User: How does a small protein grip a site where exposed strands and nonpolar side chains lie among loops carrying both positive and negative charges? The target is a ubiquitin-like protease family profile domain-containing protein from Agaricomycetes, and the binder has 63 residues.

Target sequence: MSALLSQFTNPKYPIVVVQYKRDDYGVGSEQHLHWALIIITKGNSGPCFQAVDRIYRDRPRKQWSAPYMEVNIESTRKCLGGVQVGTVKHRDLDIVKAMLKGYAPVSKFEAWNCRDYVFEMIELLKPGGYIRRDLAPGRMVGIDDLLPDLRLASRNTQGSLEDGRLRAYIKYYYN

Starting binder: MDAVDELIDRLENGESVPSEEVRRVLEVDDLPPIVVLVNPEEGYEYDFFLKGDRYYLVDKKEL

Modelled complex:
């Protein structure tokens, strides 16, 4: 295969923070929603990484799990869209997936939650150049860096749901 | 058979379960789109995924 042809076989995939409604939280409460990181590789689908509490049948225990699965973000009406935080080229996809799959969700303080896991994954990806350079340059990403875009995404997604369209709004950033 | 055992059995047999019922059976106020249920006595972990407003079993793993 010529070097020129291989350049066109290495597409870019957006790395997106997506958010999901909770029973008590929706549009306007984005800082309280369930957040996940997804690499969109096909349509609105791709590898999804998130922290969830394990539920133990025998008694309450608090332990985080990071289940891995391929997700279509439009498979449920609970998805309120999201924001692009980075990009990965096809040749690096398996490397980035392995980095994220190997990152254990460890509670670091009492109120640590799924959104903290997302911030940690973003920071894990920064050294490899996968995260937008304008996203919290020189410091750890925090809630205020994403919240304006997440609020826009949730309002637009809810509008689409109310109009009978199952469309998850993603705020994309061009490089 | 208790309600949690019945829930697992229904999901293992390919039946989907309304999210409201899963919350009630598991006695939790709020569930994310993916639920990780652990049964230590049986030695299994079950992953449920929300499609629409119903949960489906998507993985069963040995502990």
């Amino acid at each position: 295969m010529s070097a020129l042809l291989s350049q066109f076989t290495n597409p870019k995939y957006p790395i997106v923070v997506v958010q999901y409604k909770r029973d008590d939280y929706g549009v306007g409460s984005e800082q309280h929603l369930h957040w996940a990181l997804i690499i969109i590789t096909k349509g609105n689908s791709g590898p999804c990484f998130q922290a969830v509490d394990r539920i133990y049948r025998d008694r309450p225990r608090k332990q985080w799990s990071a289940p891995y699965m391929e997700v279509n973000i439009e498979s449920t009406r609970k998805c309120l869209g999201g924001v692009q935080v980075g990009t990965v080229k096809h040749r690096d996809l398996d490397i980035v997936k392995a980095m994220l799959k190997g990152y254990a969700p460890v509670s670091k303080f009492e109120a640590w939650n799924c959104r903290d896991y997302v911030f940690e994954m973003i920071e894990l990806l920064k050294p490899g150049g996968y995260i937008r350079r304008d996203l919290a340059p020189g410091r750890m990403v925090g809630i205020d860096d994403l919240l304006p875009d997440l609020r826009l995404a949730s309002r637009n997604t809810q509008g689409s749901l109310e109009d009978g369209r199952l469309r998850a709004y993603i705020k994309y950033y061009y490089n | 058979m208790d309600a949690v055992d019945e829930l697992i059995d229904r999901l293992e047999n390919g039946e989907s379960v309304p999210s409201e019922e899963v919350r009630r059976v598991l006695e939790v106020d709020d569930l994310p789109p993916i639920v990780v249920l652990v049964n230590p006595e049986e030695g299994y972990e079950y992953d449920f995924f929300l499609k629409g407003d119903r949960y489906y079993l998507v993985d069963k793993k040995e502990l």

Expert: It has to satisfy backbone hydrogen bonds, fit the nonpolar surfaces and accommodate the charges together. Here the binder's first strand pairs with the target's backbone at Ile55 and Arg57. All structures and outcomes below are computed predictions, unverified by measurement.

User: The binder's Asp2 forms a salt bridge with target Arg57, and its Asp30 bridges to target Arg22 and hydrogen-bonds to the backbone of Asp23. Does predicted binding rise after Asp2→Glu with Asp30→Asn?

Expert: No, it falls, and the starting design remains the current lead. The model cannot place this binder reliably, so neither contacts nor a single responsible mutation can be identified.

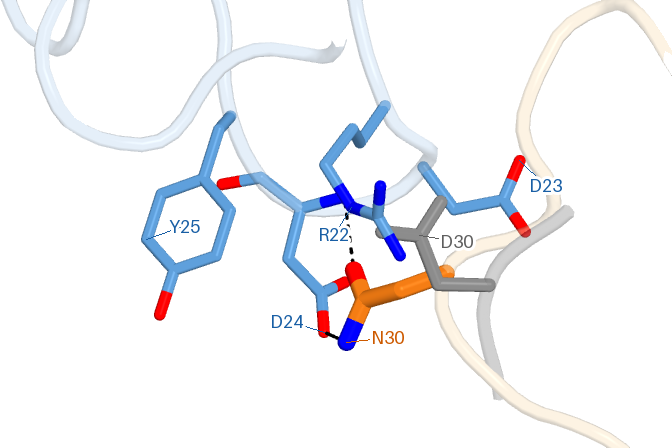
Asp30→Asn near target Arg22, Asp23, Asp24 and Tyr25, with the old side chain gray, the new one orange and target residues blue. Throughout, dashed lines are the polar contacts of just the one model drawn; a bond that most other predictions lack is treated as absent in the text.

User: Val36, in the binder's first strand, sits against target Val52, Arg54, Ser65 and Pro67 and pairs with Ile55. Should Val36→Phe go into affinity maturation?

Expert: No, it seems to undermine predicted binding severely. No dependable bound structure emerges. A phenyl ring is probably too large for this enclosed spot and may force the paired strands apart.

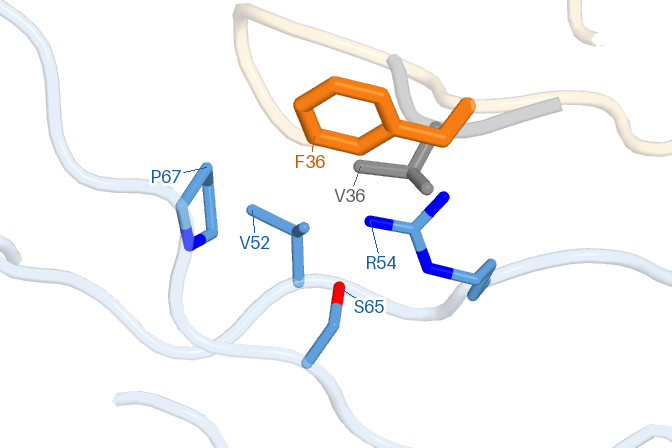
Val36→Phe among target Val52, Arg54, Ser65 and Pro67.

User: Pro40, in the loop after that strand, touches target Asp58. Is the target bound less tightly after Pro40→Glu?

Expert: No, more tightly by prediction, and this design becomes the current lead. Glu40 lies against target Tyr56 and forms salt bridges with Arg59 and Arg61. Reaching those positive charges likely outweighs a new approach of binder Glu41 to the similarly charged target Asp58.

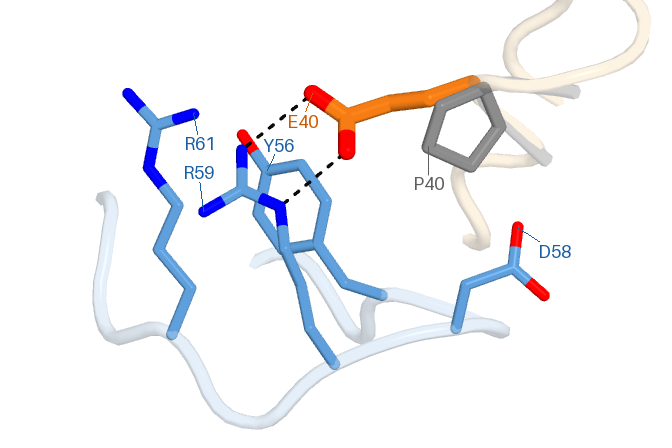
Pro40→Glu beside target Tyr56, Asp58, Arg59 and Arg61.

User: With Glu40 engaging that tyrosine and those arginines, is a Glu40→Ala variant going to bind worse?

Expert: Yes, far worse in the model, so glutamate stays. Alanine only grazes target Asp58. A methyl group offers neither reach nor charge, which suggests the earlier gain involves more than removing proline.

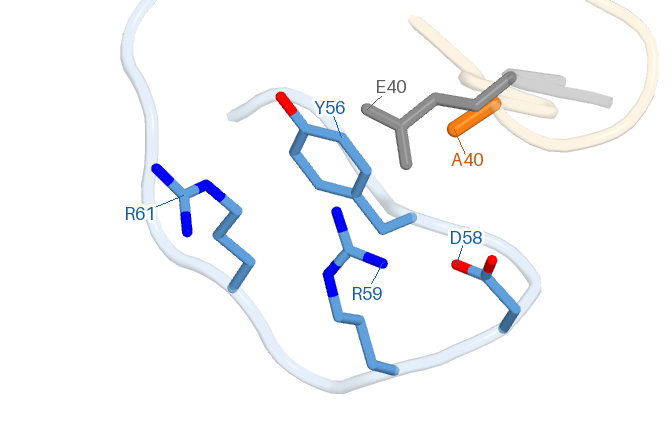
Glu40→Ala near target Tyr56, Asp58, Arg59 and Arg61.

User: Arg23, in the binder's second helix, forms a salt bridge with target Asp23 but sits near the positive Lys78. Glu45, in its second strand, bridges to target Arg54. Determine whether binding rises after Arg23→Phe with Glu45→Gln.

Expert: No, predicted binding stays flat, and the current lead stands. Phe23 finds no lasting partner, while Gln45 hydrogen-bonds to Arg54. Binder Asp30 swaps target Arg22 for Lys78. Losses and gains may cancel, or the original bridges may contribute little.

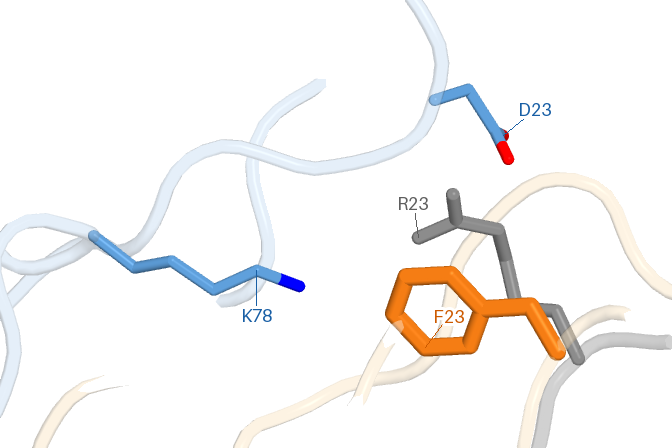
Arg23→Phe near target Asp23 and Lys78.

User: Back at binder Glu40, with its target partners Tyr56, Arg59 and Arg61, should Glu40→Val go forward?

Expert: No, it appears to weaken modelled binding, though less than alanine does. Valine touches Tyr56 and Arg59 but cannot form salt bridges. The series suggests that nonpolar contact supplies part of the benefit and negative charge adds more.

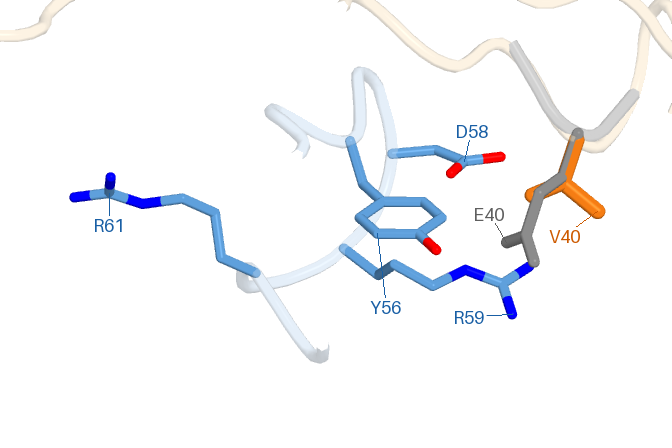
Glu40→Val beside target Tyr56, Asp58, Arg59 and Arg61.

User: Phe49, in the binder's second strand, rests on target Met69 and Val71. Does Phe49→Tyr loosen the hold?

Expert: No, the predicted hold tightens, giving a new current lead. The ring keeps its contacts, and the residue now hydrogen-bonds to target Ser75 and the backbone of Asn72. Tyrosine plausibly suits a nonpolar patch with a polar rim.

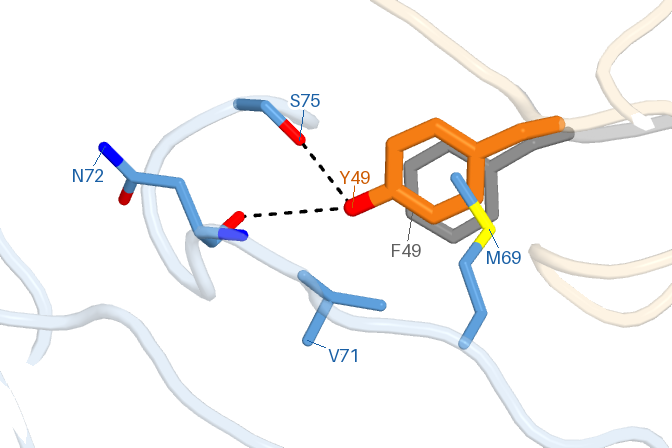
Phe49→Tyr with target Met69, Val71, Asn72 and Ser75.

User: Binder Val38 contacts target Arg54 and Tyr56 while its backbone pairs with Ile55 and Arg57. Will the Val38→Ile variant bind worse?

Expert: No, it is predicted to bind better and becomes the current lead. Ile38 keeps the same partners. Elsewhere, binder Gly52 gains a backbone hydrogen bond to target Thr76, while binder Glu45 and Leu31 lose their links to Arg54 and Lys78. These shifts do not clearly explain the gain; the extra carbon may fill space while retaining the beta-branching that favors strands.

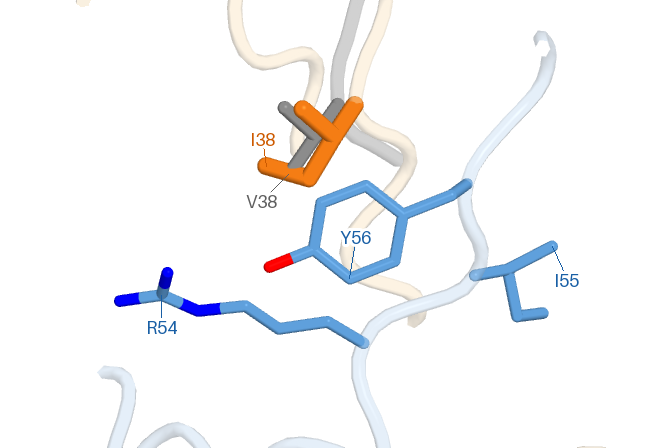
Val38→Ile against target Arg54, Ile55 and Tyr56.

User: Next door, binder Leu37 leans on target Ile55 and Arg57. Does binding rise after Leu37→Ile?

Expert: No, it falls sharply in the prediction, and leucine stays. Ile37 merely brushes Ile55 and loses Arg57. The two residues are isomers, but isoleucine branches nearer the backbone, apparently leaving too little bulk out where these target side chains lie.

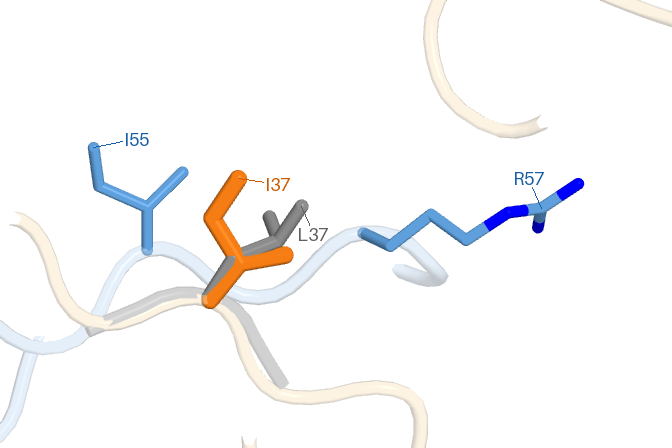
Leu37→Ile near target Ile55 and Arg57.

User: Ile34, early in the same binder strand, touches target Gln50, Pro67 and Met69, and Leu37 still meets Ile55 and Arg57. Should Ile34→Ala with Leu37→Phe go into maturation?

Expert: Yes, the pair seems to boost predicted binding and joins the current lead. Ala34 keeps Gln50 and Met69, and Phe37 covers Ile55 and Arg57. Binder Leu26 also reaches Ile55, although Tyr49 loses its hydrogen bond to target Ser75. The ring may supply the outward bulk that isoleucine lacks, but neither mutation is tried alone, so the credit belongs to the pair.

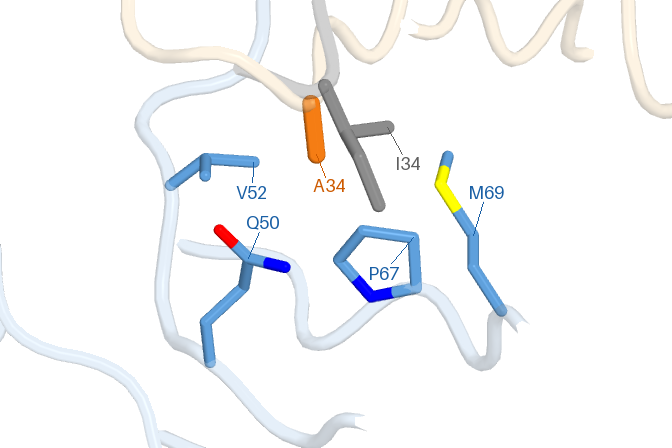
Ile34→Ala near target Gln50, Val52, Pro67 and Met69.

User: The binder's loop residue Asp30 bridges to target Arg22 and hydrogen-bonds to the backbone of Asp23, despite sharing that residue's charge. Is the target held less tightly after Asp30→Pro?

Expert: Yes, less tightly by prediction, so it is dropped. Pro30 makes no persistent contact, and binder Pro32 and Ala34 lose target His34 and Gln50. Proline lacks a polar side chain and restricts the backbone, which may displace the loop.

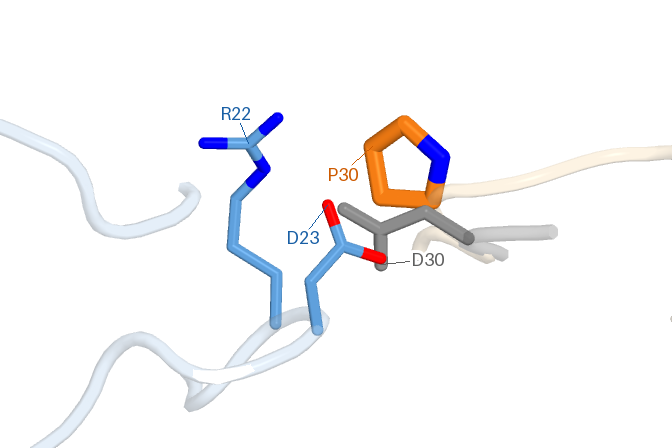
Asp30→Pro near target Arg22 and Asp23.

User: Pro32, in that loop, nestles against target His34 and Val52. Is the Pro32→Phe variant going to bind worse?

Expert: No, about equally in the model, so proline stays. Phe32 touches target Arg22 and His34, but binder Leu26 and Ala34 lose Ile55 and Gln50. The ring seems to redistribute contact without improving the fit.

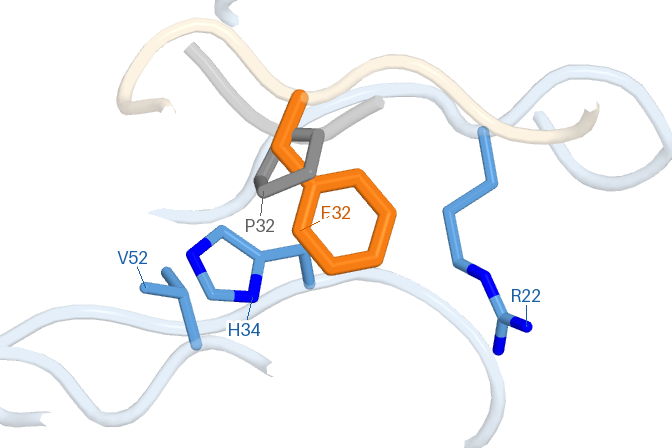
Pro32→Phe among target Arg22, His34 and Val52.

User: The binder's loop residue Asp29 only skims target Asp23. Determine whether binding rises after Asp29→Lys.

Expert: No, computed binding stays level, and the current lead is unchanged. Lys29 also just skims Asp23, probably too loosely for the charge reversal to matter.

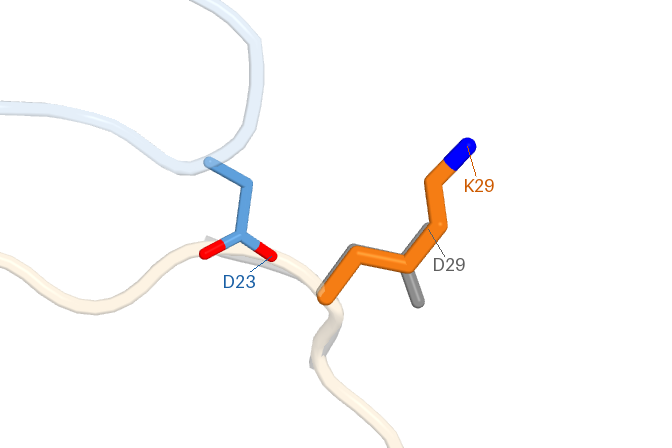
Asp29→Lys near target Asp23.

User: Ser19, in the binder's second helix, has no regular target contact. Should Ser19→Glu go forward?

Expert: It is optional, since predicted binding seems unaffected, and it is not carried on. Glu19 forms a salt bridge with target Lys78, while binder Gly52 loses its bond to Thr76. A peripheral ion pair may barely repay the cost of shedding water.

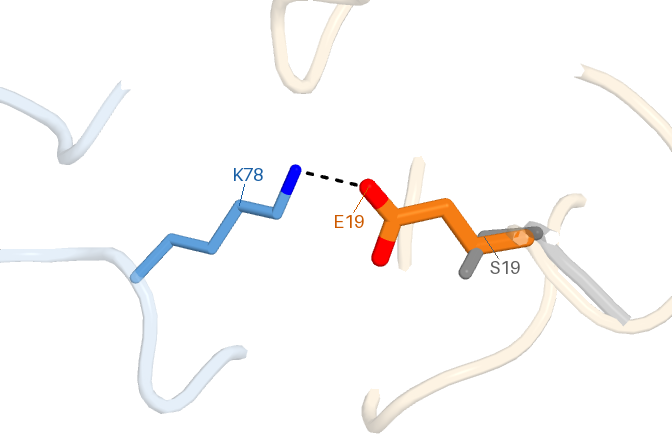
Ser19→Glu near target Lys78.

User: Ser19 has no partner in the current lead, while Asp30 engages target Arg22 and Asp23. Does Ser19→Glu with Asp30→Ser loosen the hold?

Expert: No, the predicted hold is about equal, and the current lead stands. Glu19 again bridges to Lys78. Ser30 gives up Arg22 but hydrogen-bonds to both the backbone and side chain of Asp23. As Ser19→Glu alone changes little, serine appears tolerated, perhaps because it keeps the loop attached without charge repulsion.

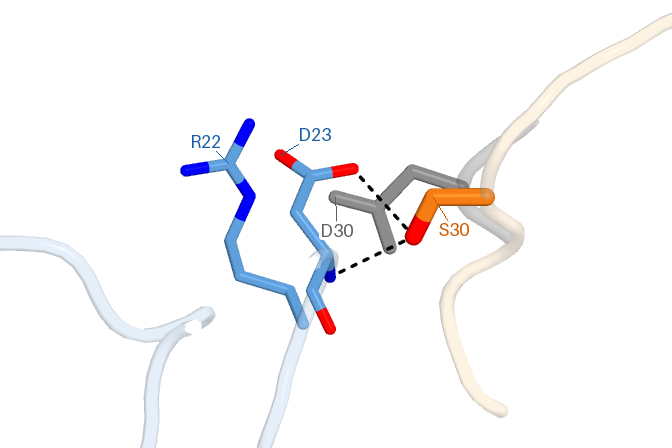
Asp30→Ser beside target Arg22 and Asp23.

User: Binder Asp29 hardly reaches target Asp23, and Asn39, ending the first strand, lies against target Arg57. Will Asp29→Lys with Asn39→Asp bind worse?

Expert: No, about equally by prediction, so neither is kept. Lys29 bridges to target Asp24. Asp39 bridges to Arg57, but it and Glu40 sit close to target Asp58, so repulsion may offset the attraction.

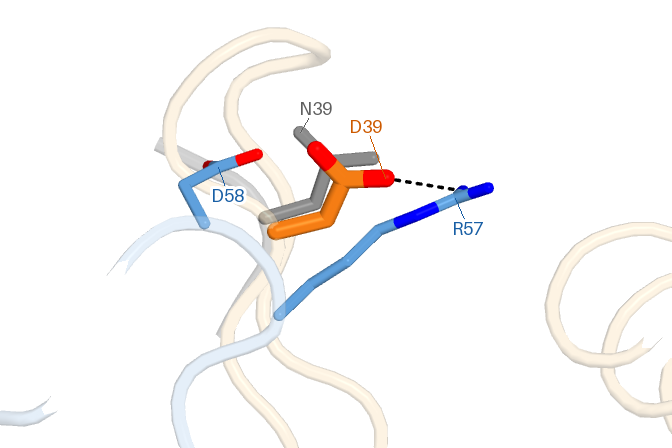
Asn39→Asp beside target Arg57 and Asp58.

User: Which design is best overall, and what does this target want?

Expert: The best carries Ile34→Ala, Leu37→Phe, Val38→Ile, Pro40→Glu and Phe49→Tyr. It has a confidently modelled interface and is predicted to bind far better than the start.

Final binder: MDAVDELIDRLENGESVPSEEVRRVLEVDDLPPAVVFINEEEGYEYDFYLKGDRYYLVDKKEL

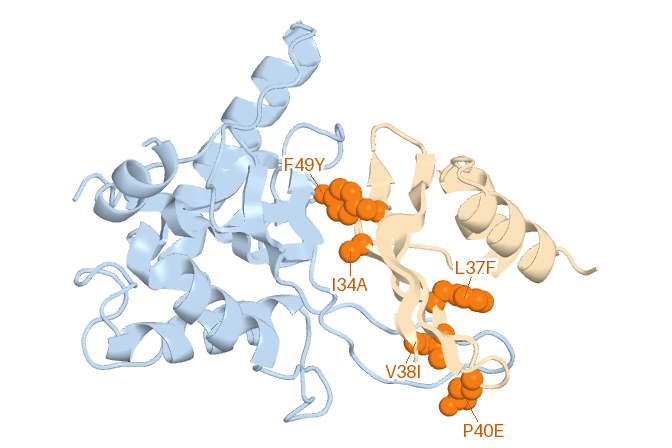
The whole final complex, with the target pale blue, the binder pale orange and side chains that differ from the start as orange spheres.

The predictions favor a binder strand paired with target Ile55 and Arg57, with closely fitted nonpolar side chains: compact valine at binder position 36, leucine or phenylalanine at 37, and isoleucine at 38. Phenylalanine at 37 is supported only together with alanine at 34.

Beyond the strand, they favor glutamate at 40, facing target Tyr56 and the nearby arginines, and tyrosine at 49 over target Met69 and Val71, although its hydrogen bonds do not persist in the final model. Position 30 accepts aspartate or, apparently, serine, both hydrogen-bonding to target Asp23.

They argue against phenylalanine at 36, isoleucine at 37, small nonpolar residues at 40 and proline at 30. Extra salt bridges from positions 19, 29 and 39 bring no predicted gain.